Scientist: The target is an 8-oxo-dGTP diphosphatase from Candidatus Roizmanbacteria: MYEQYLIVYCLAAFIIDSKNRILIVKKSSSEQIDAGMWVVPGGKVHQDEHVVDALKREVKEEVGLSVVSFQWIGEDVFKNSGKYFHGAHFMCKVKSSKKIVLENKLEDFRWITKNEVDGFQIPKGIKRDILNVFKNYRLQ

The starting binder is a nanobody: QVQLVESGGGLVQAGGSLRLSCAASGSLSDAKFVGWYRQAPGKQRELVAAIFIGNSIYYADSVKGRFTLSRDNAKNTVYLQMNSLKPEDTAVYYCNVFKRGSYWGQGTQVTVSS

Modelled complex:
Amino acid sequence: MYEQYLIVYCLAAFIIDSKNRILIVKKSSSEQIDAGMWVVPGGKVHQDEHVVDALKREVKEEVGLSVVSFQWIGEDVFKNSGKYFHGAHFMCKVKSSKKIVLENKLEDFRWITKNEVDGFQIPKGIKRDILNVFKNYRLQ
Amino acid sequence: QVQLVESGGGLVQAGGSLRLSCAASGSLSDAKFVGWYRQAPGKQRELVAAIFIGNSIYYADSVKGRFTLSRDNAKNTVYLQMNSLKPEDTAVYYCNVFKRGSYWGQGTQVTVSS
């Protein structure tokens, strides 16, 4: 008898600007996962949706930005409500970083430098890959 | 750690063909992403073609029908067959793999003359 379980495929966008800052967003305190914490833009990959299309869609929907380049840099796995979430972590560059338009479930945003990371409540897997993006000069 | 070495670049006339190879120092069978990016001078690096986990293949609109991505897991090698080349395909082409980390090759120059 084979064991079956639900896997939710999701993604996170580590958006870096021309000033070597990463975009973080604050989740509403009413959210189910990571409520009130600082994260990066992201969400679920829809059924029959290509992950590249989902990445572009989620960044546009959540922060109003248009992805022009990306690379897969990490992953995270976590469990919530009996489901396993598999997150693909992408470093991204955007066409313009100037006009942030937050989706209503997000309360705030910041462009942060490496030295500012420890000043925010950020989930462990997100923080790890924020720091990895700052370390990797070949990603410029 | 995975080392990637690209080969097969060069100078070719418009309408010609090139085959790029990316030899990996380790297995590609369990890679979640294997693909080719390109970067022209003054432009951002863009995804050209990739094989994602589950064997779905993505092609940029600008290369669909002209480029074919393939993988030989026994040789740990990824190929990009580039047909009907155009001057706008001129760029440095980079192999990228995500397995447990992200790995890049040093790039191979493709120059398409008119």
């Amino acid at each position: 008898m084979y064991e079956q379980y639900l896997i939710v495929y999701c993604l996170a966008a580590f958006i870096i600007d021309s000033k070597n800052r990463i975009l973080i967003v604050k989740k509403s305190s009413s959210e189910q996962i990571d409520a009130g914490m600082w994260v990066v833009p992201g969400g679920k990959v829809h059924q029959d949706e290509h992950v590249v299309d989902a990445l572009k869609r989620e960044v546009k929907e959540e922060v109003g930005l248009s992805v022009v380049s990306f690379q897969w840099i990490g992953e995270d796995v976590f469990k919530n409500s009996g489901k396993y979430f598999h997150g693909a972590h992408f470093m991204c560059k955007v066409k313009s970083s100037k006009k942030i338009v937050l989706e209503n479930k997000l309360e705030d945003f910041r462009w942060i430098t490496k030295n500012e990371v420890d000043g925010f409540q950020i989930p462990k897997g997100i923080k790890r890959d924020i720091l990895n993006v700052f370390k990797n000069y070949r990603l410029q | 750690q995975v080392q990637l070495v690209e080969s097969g670049g060069g100078l070719v006339q418009a309408g010609g063909s090139l085959r790029l190879s990316c030899a990996a120092s380790g297995s590609l069978s369990d890679a979640k992403f294997v693909g080719w990016y390109r970067q022209a001078p003054g432009k951002q690096r863009e995804l050209v073609a990739a094989i994602f986990i589950g064997n779905s293949i993505y092609y940029a609109d600008s290369v669909k029908g002209r480029f074919t991505l393939s993988r030989d897991n026994a040789k740990n090698t990824v190929y990009l067959q580039m047909n009907s080349l155009k001057p706008e395909d001129t760029a440095v082409y980079y192999c990228n793999v995500f397995k447990r980390g992200s790995y890049w090759g040093q790039g191979t120059q493709v120059t398409v003359s008119s």

With each chain numbered sequentially, not by an antibody scheme, how does it sit?

Colleague: Every structure and outcome here is a prediction, with no binding measurements behind it. The nanobody covers the target strand around Trp72, which it touches with Lys32 and Phe33 of CDR1, Phe52 of CDR2 and Phe98 of CDR3. CDR2 also meets target His50, Val51 and Val52, while framework residues lie along target Ser69 to Gln71.

Scientist: The first mutant is p.Phe98Leu. Binder Phe98 rests on target Trp72, Ile73 and Gly74. What happens?

Colleague: Computed binding goes down sharply, and no reliable pose emerges. Leucine keeps the hydrophobic character, but probably cannot cover the strand as a flat ring does.

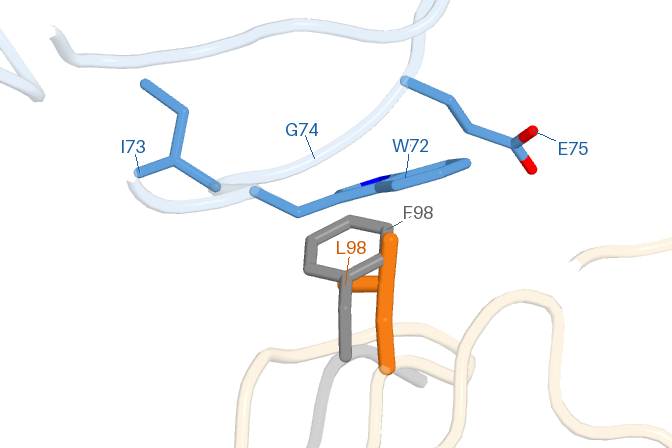
The p.Phe98Leu site beside target Trp72, Ile73, Gly74 and Glu75, with the old side chain gray, the new one orange and the target blue. Throughout, dashed lines are the polar contacts of just the one model drawn; the text goes by what most predictions agree on, which may be fewer bonds.

Scientist: What about p.Lys32Asn with p.Phe98Val? Besides that ring, this replaces a lysine that touches target Trp72 and forms a salt bridge with Glu75.

Colleague: There is a large drop in computed binding, with no dependable placement. Losing the ring or the charge pair could be responsible, and this mutant cannot separate them.

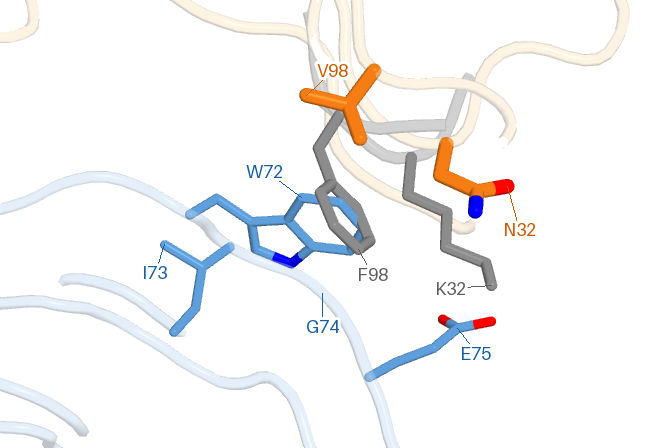
The p.Lys32Asn and p.Phe98Val replacements with target Trp72, Ile73, Gly74 and Glu75.

Scientist: In CDR3, Ser102 only grazes target Gln71 and Trp72. How does p.Ser102Val fare?

Colleague: Computed binding goes up, making this the reference, the design that mutants are built on and compared with. Valine packs against target Ile73, plausibly a better partner for methyl groups than for a hydroxyl. Binder Phe52 also gains contact with target Phe90, binder Phe98 with Glu75, and binder Ser56 hydrogen-bonds to His50.

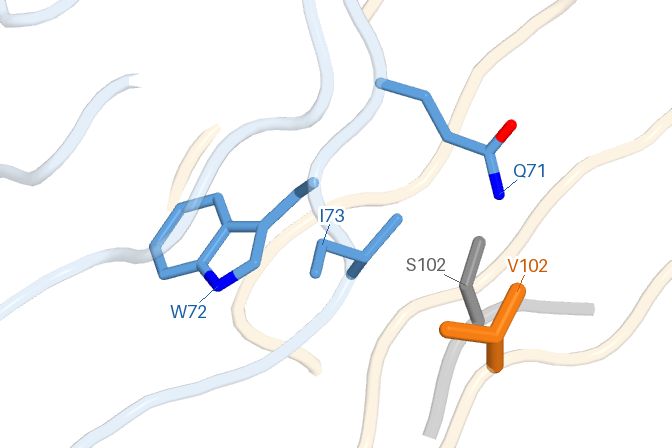
The p.Ser102Val site with target Gln71, Trp72 and Ile73.

Scientist: Binder Phe98 now spans target Trp72 to Glu75. What does p.Phe98Ile do?

Colleague: It sends computed binding far down and leaves the pose uncertain. As with leucine, hydrophobicity alone seems insufficient.

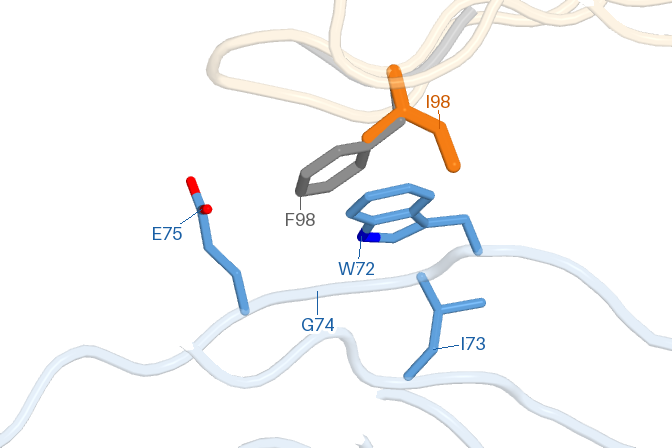
The p.Phe98Ile mutant laid onto the earlier design's pose, with target Trp72, Ile73, Gly74 and Glu75.

Scientist: And p.Phe98Tyr with p.Arg100Gly? The phenylalanine covers that same stretch, while binder Arg100 has no consistent target contact.

Colleague: Computed binding goes up, and both replacements enter the reference. Tyrosine touches the same target residues, and glycine makes no lasting contact either. The ring's added hydroxyl might help, or glycine might ease the CDR3 turn, but the contacts don't explain the gain and neither replacement can take the credit.

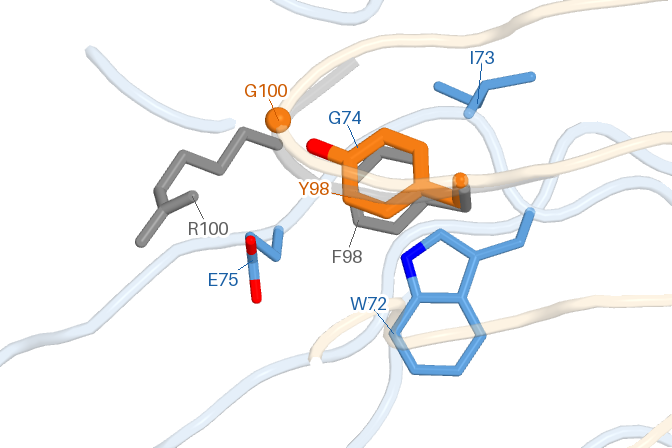
The p.Phe98Tyr and p.Arg100Gly replacements with target Trp72, Ile73, Gly74 and Glu75.

Scientist: Then take p.Tyr98Val, replacing the tyrosine that lies over target Trp72 to Glu75.

Colleague: Down goes computed binding, by a wide margin, with no trustworthy pose. Valine is presumably too short to span the strand. Target Gly74 has no side chain, so it likely leaves a flat patch that suits a ring.

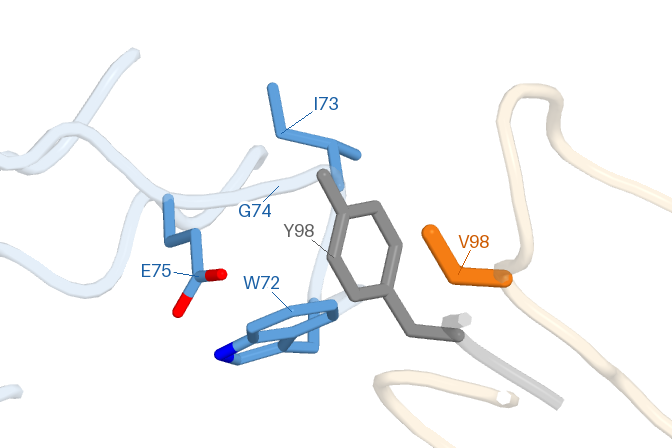
The p.Tyr98Val site with target Trp72, Ile73, Gly74 and Glu75.

Scientist: In the reference, binder Lys32 touches target Trp72 and His86 and pairs with Glu75. What comes of p.Lys32Val?

Colleague: Computed binding falls steeply, and the nanobody has no settled position. Valine offers the carboxylate of target Glu75 neither a charge nor a hydrogen bond, which may be the cost.

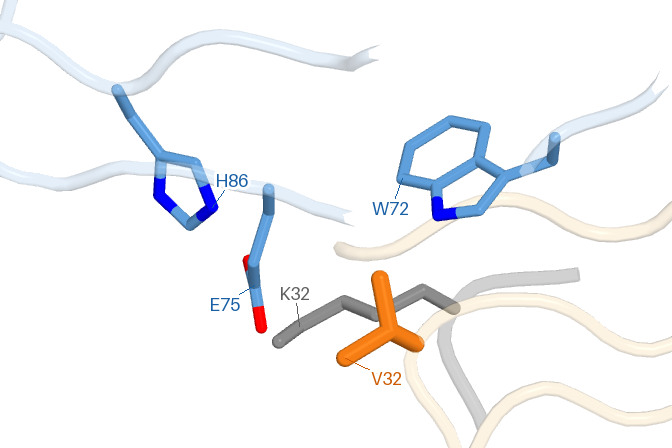
The p.Lys32Val site with target Trp72, Glu75 and His86.

Scientist: How about p.Lys32Ser, at that same salt-bridging lysine?

Colleague: This time computed binding goes up, and the reference takes the serine. It still touches target Trp72 and hydrogen-bonds to Glu75, while binder Ile53 gains packing against target Tyr9. So the positive charge is dispensable, and a well-placed hydrogen-bond donor appears to suffice. Asparagine can donate too, but its mutant also lacked the ring at binder position 98, so it remains unjudged.

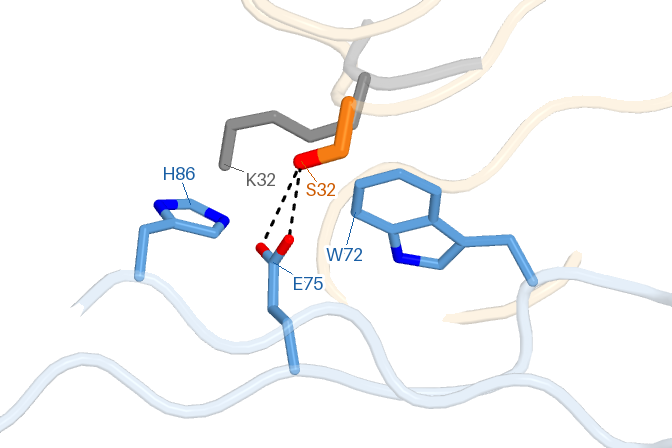
The p.Lys32Ser site with target Trp72, Glu75 and His86.

Scientist: Consider p.Phe33Leu with p.Tyr98Asn. Both original rings touch target Trp72, and the tyrosine continues along to Glu75.

Colleague: Computed binding goes down heavily, without a credible pose. Stripping two rings from around the target tryptophan probably removes too much packing. The change at binder position 98 might be enough alone, so this says little about Phe33.

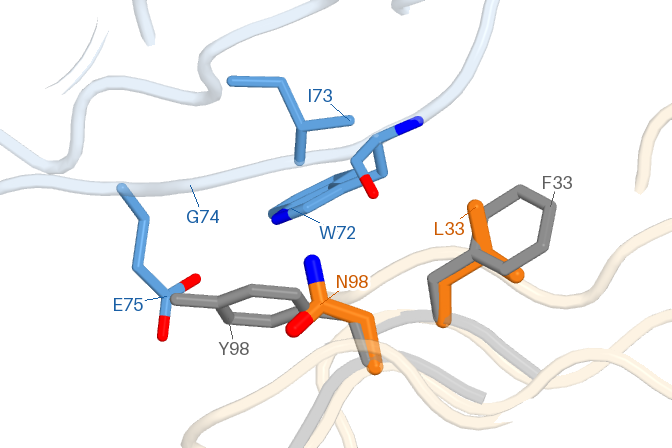
The p.Phe33Leu and p.Tyr98Asn mutant laid onto the earlier design's pose, with target Trp72, Ile73, Gly74 and Glu75.

Scientist: Binder Phe52 nestles among target His50, Val51, Val52, Trp72 and Phe90. What is the result of p.Phe52Trp?

Colleague: A large fall in computed binding, and no pose to rely on. The site is already closely surrounded, so the bigger indole may not fit.

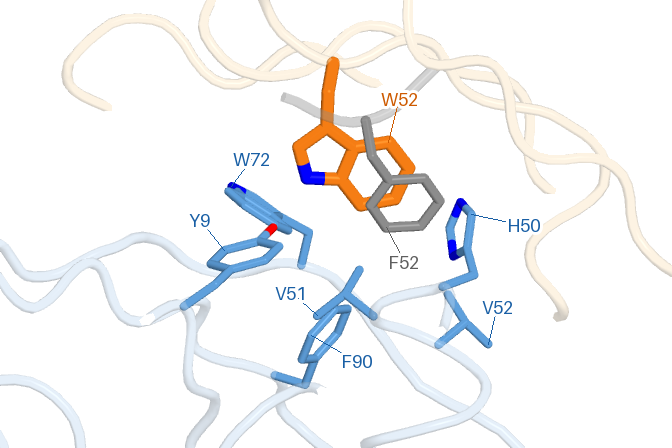
The p.Phe52Trp site with target Tyr9, His50, Val51, Val52, Trp72 and Phe90.

Scientist: Also in CDR2, Tyr58 leans on target His50 and Val52. And with p.Tyr58Met?

Colleague: Computed binding goes down a long way. Methionine still touches both residues, although binder Ile53 loses target Tyr9. Those contacts hardly explain so large an effect; perhaps a rigid ring supports the loop better than a flexible chain.

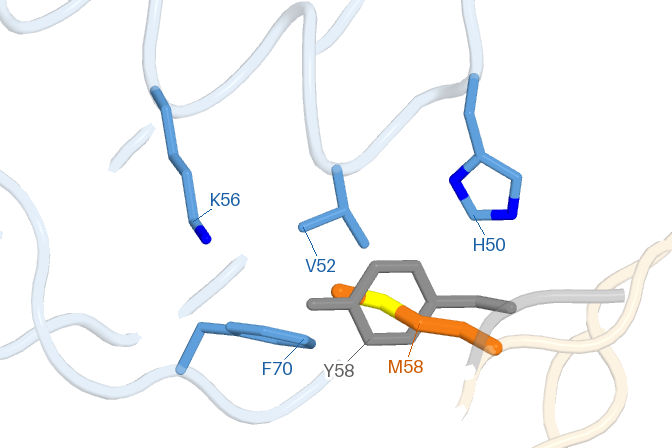
The p.Tyr58Met site with target His50, Val52, Lys56 and Phe70.

Scientist: Binder Ser56 hydrogen-bonds to target His50. Does p.Ser56Gln change anything?

Colleague: Computed binding stays about level, so the reference stands. Glutamine packs against His50 and hydrogen-bonds to the target backbone at Glu49 and Val51. The backbone of binder Ile57 bonds to His50, binder Tyr37 reaches target Gln71, and binder Tyr58 trades His50 for Phe70. The new bonds may merely replace bonds to water, so more contacts need not mean a gain.

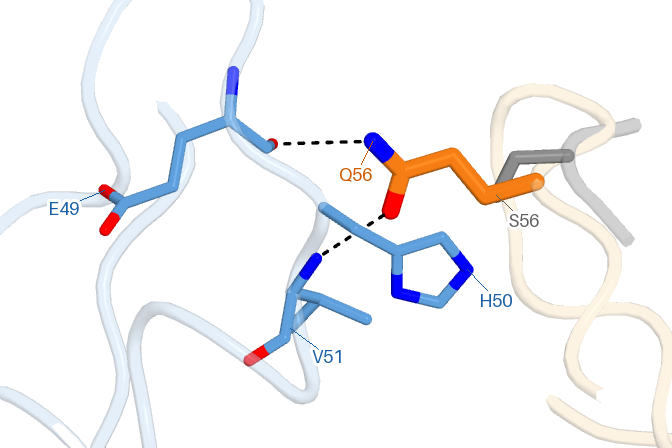
The p.Ser56Gln site with target Glu49, His50 and Val51.

Scientist: What of p.Phe52Tyr with p.Tyr98His? The first ring sits in the cluster around target Val51 and Phe90, the second along Trp72 to Glu75.

Colleague: Together they take computed binding far down, and the placement becomes unreliable. A hydroxyl may be unwelcome in that largely hydrophobic cluster, or histidine may be too small and polar for the strand. Either or both could matter.

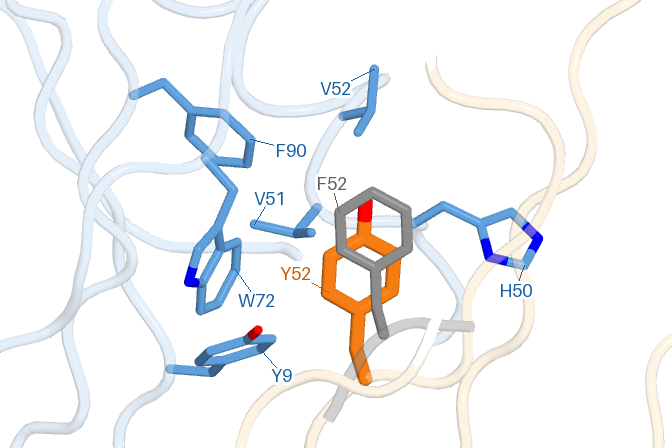
The p.Phe52Tyr site with target Tyr9, His50, Val51, Val52, Trp72 and Phe90.

Scientist: And p.Tyr98Ile alone, again replacing the ring over target Trp72 to Glu75?

Colleague: The loss in computed binding is large, with no convincing pose. Isoleucine does no better with the other replacements in place, which supports a need for a broad aromatic face.

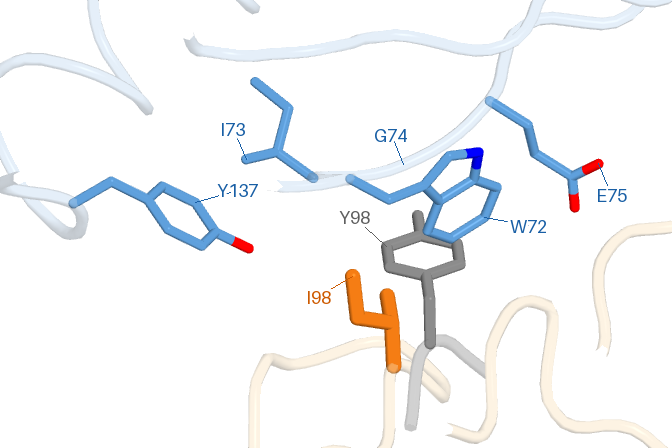
The p.Tyr98Ile site with target Trp72, Ile73, Gly74, Glu75 and Tyr137.

Scientist: How does p.Ser56Gly do, given the serine's hydrogen bond to target His50?

Colleague: Computed binding is essentially unchanged, and serine stays. Glycine only brushes His50, but binder Asn55 now touches target His50 and Tyr9, and binder Ile53 swaps its packing on Tyr9 for a backbone hydrogen bond. The loop seems able to compensate.

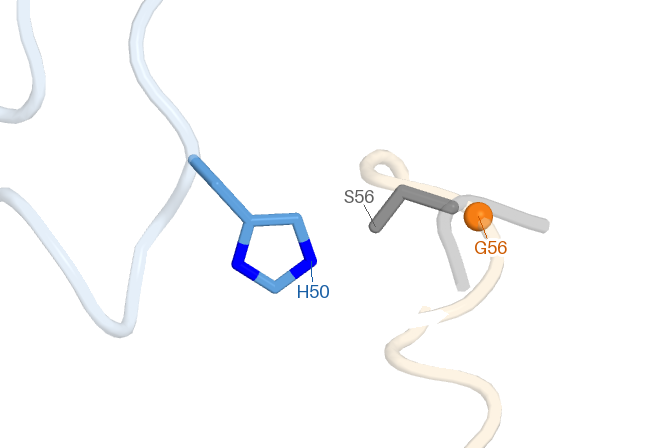
The p.Ser56Gly site with target His50.

Scientist: Next door, binder Ile57 scarcely meets target His50. What follows from p.Ile57Gln?

Colleague: Computed binding holds roughly steady, so the reference keeps isoleucine. The glutamine's backbone hydrogen-bonds to His50, while binder Tyr58 loses its contact there. The side chain itself probably contributes little.

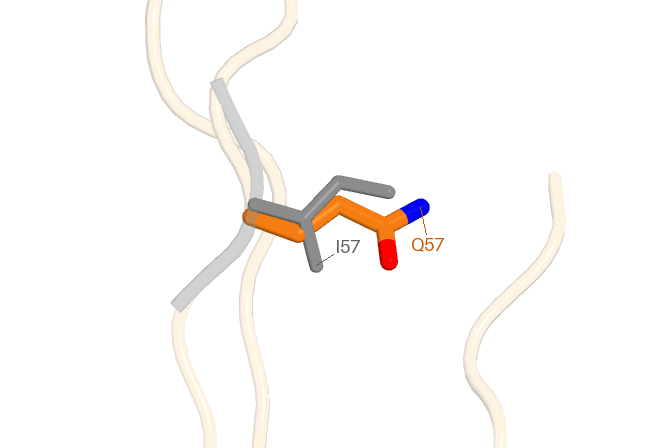
The p.Ile57Gln site, with no target residue close enough to be drawn.

Scientist: What about p.Phe52Gly, at the ring surrounded by target His50, Val51, Val52, Trp72 and Phe90?

Colleague: Computed binding goes down drastically, and no clear pose remains. Glycine likely leaves a cavity. With tryptophan also disfavored, the site appears to need something of phenylalanine's size.

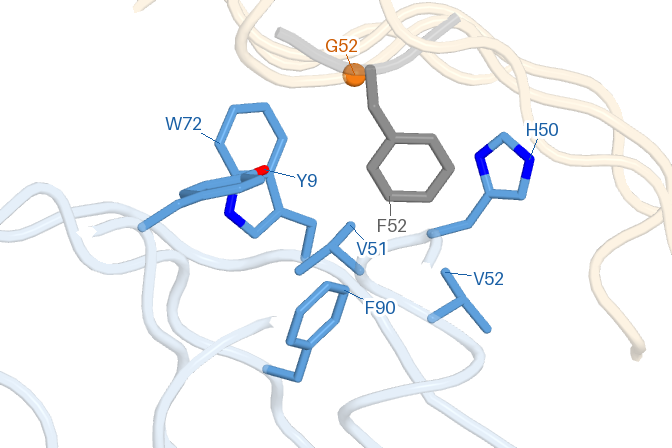
The p.Phe52Gly site with target Tyr9, His50, Val51, Val52, Trp72 and Phe90.

Scientist: Which design comes out best overall?

Colleague: The one carrying p.Lys32Ser, p.Phe98Tyr, p.Arg100Gly and p.Ser102Val. Its computed binding is far above the start's, and its interface is predicted with confidence.

Its sequence is: QVQLVESGGGLVQAGGSLRLSCAASGSLSDASFVGWYRQAPGKQRELVAAIFIGNSIYYADSVKGRFTLSRDNAKNTVYLQMNSLKPEDTAVYYCNVYKGGVYWGQGTQVTVSS

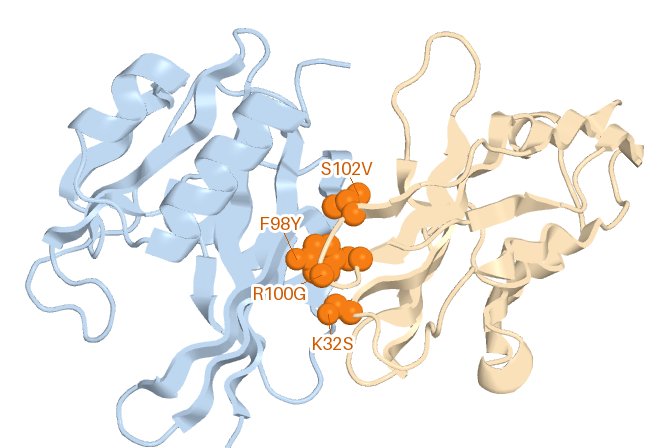
The whole final complex, with the target pale blue, the binder pale orange and the side chains that differ from the start as orange spheres.

Scientist: So what does this target want from a binder?

Colleague: The predictions favor aromatic packing around target Trp72. On the binder, that means tyrosine or phenylalanine at 98 along the strand, and phenylalanine at 52 in the neighboring cluster. They also favor tyrosine at 58 against target His50 and Val52, a small hydrogen-bond donor at 32 facing Glu75, and a small hydrophobic side chain at 102 against Ile73. Binder Phe33, Tyr37, Leu47 and Trp104 contribute contacts, though none is tested alone, while positions 56 and 57 tolerate the changes tried. The replacements to avoid, by these predictions, are aliphatic side chains at 98, tryptophan or glycine at 52, methionine at 58 and valine at 32.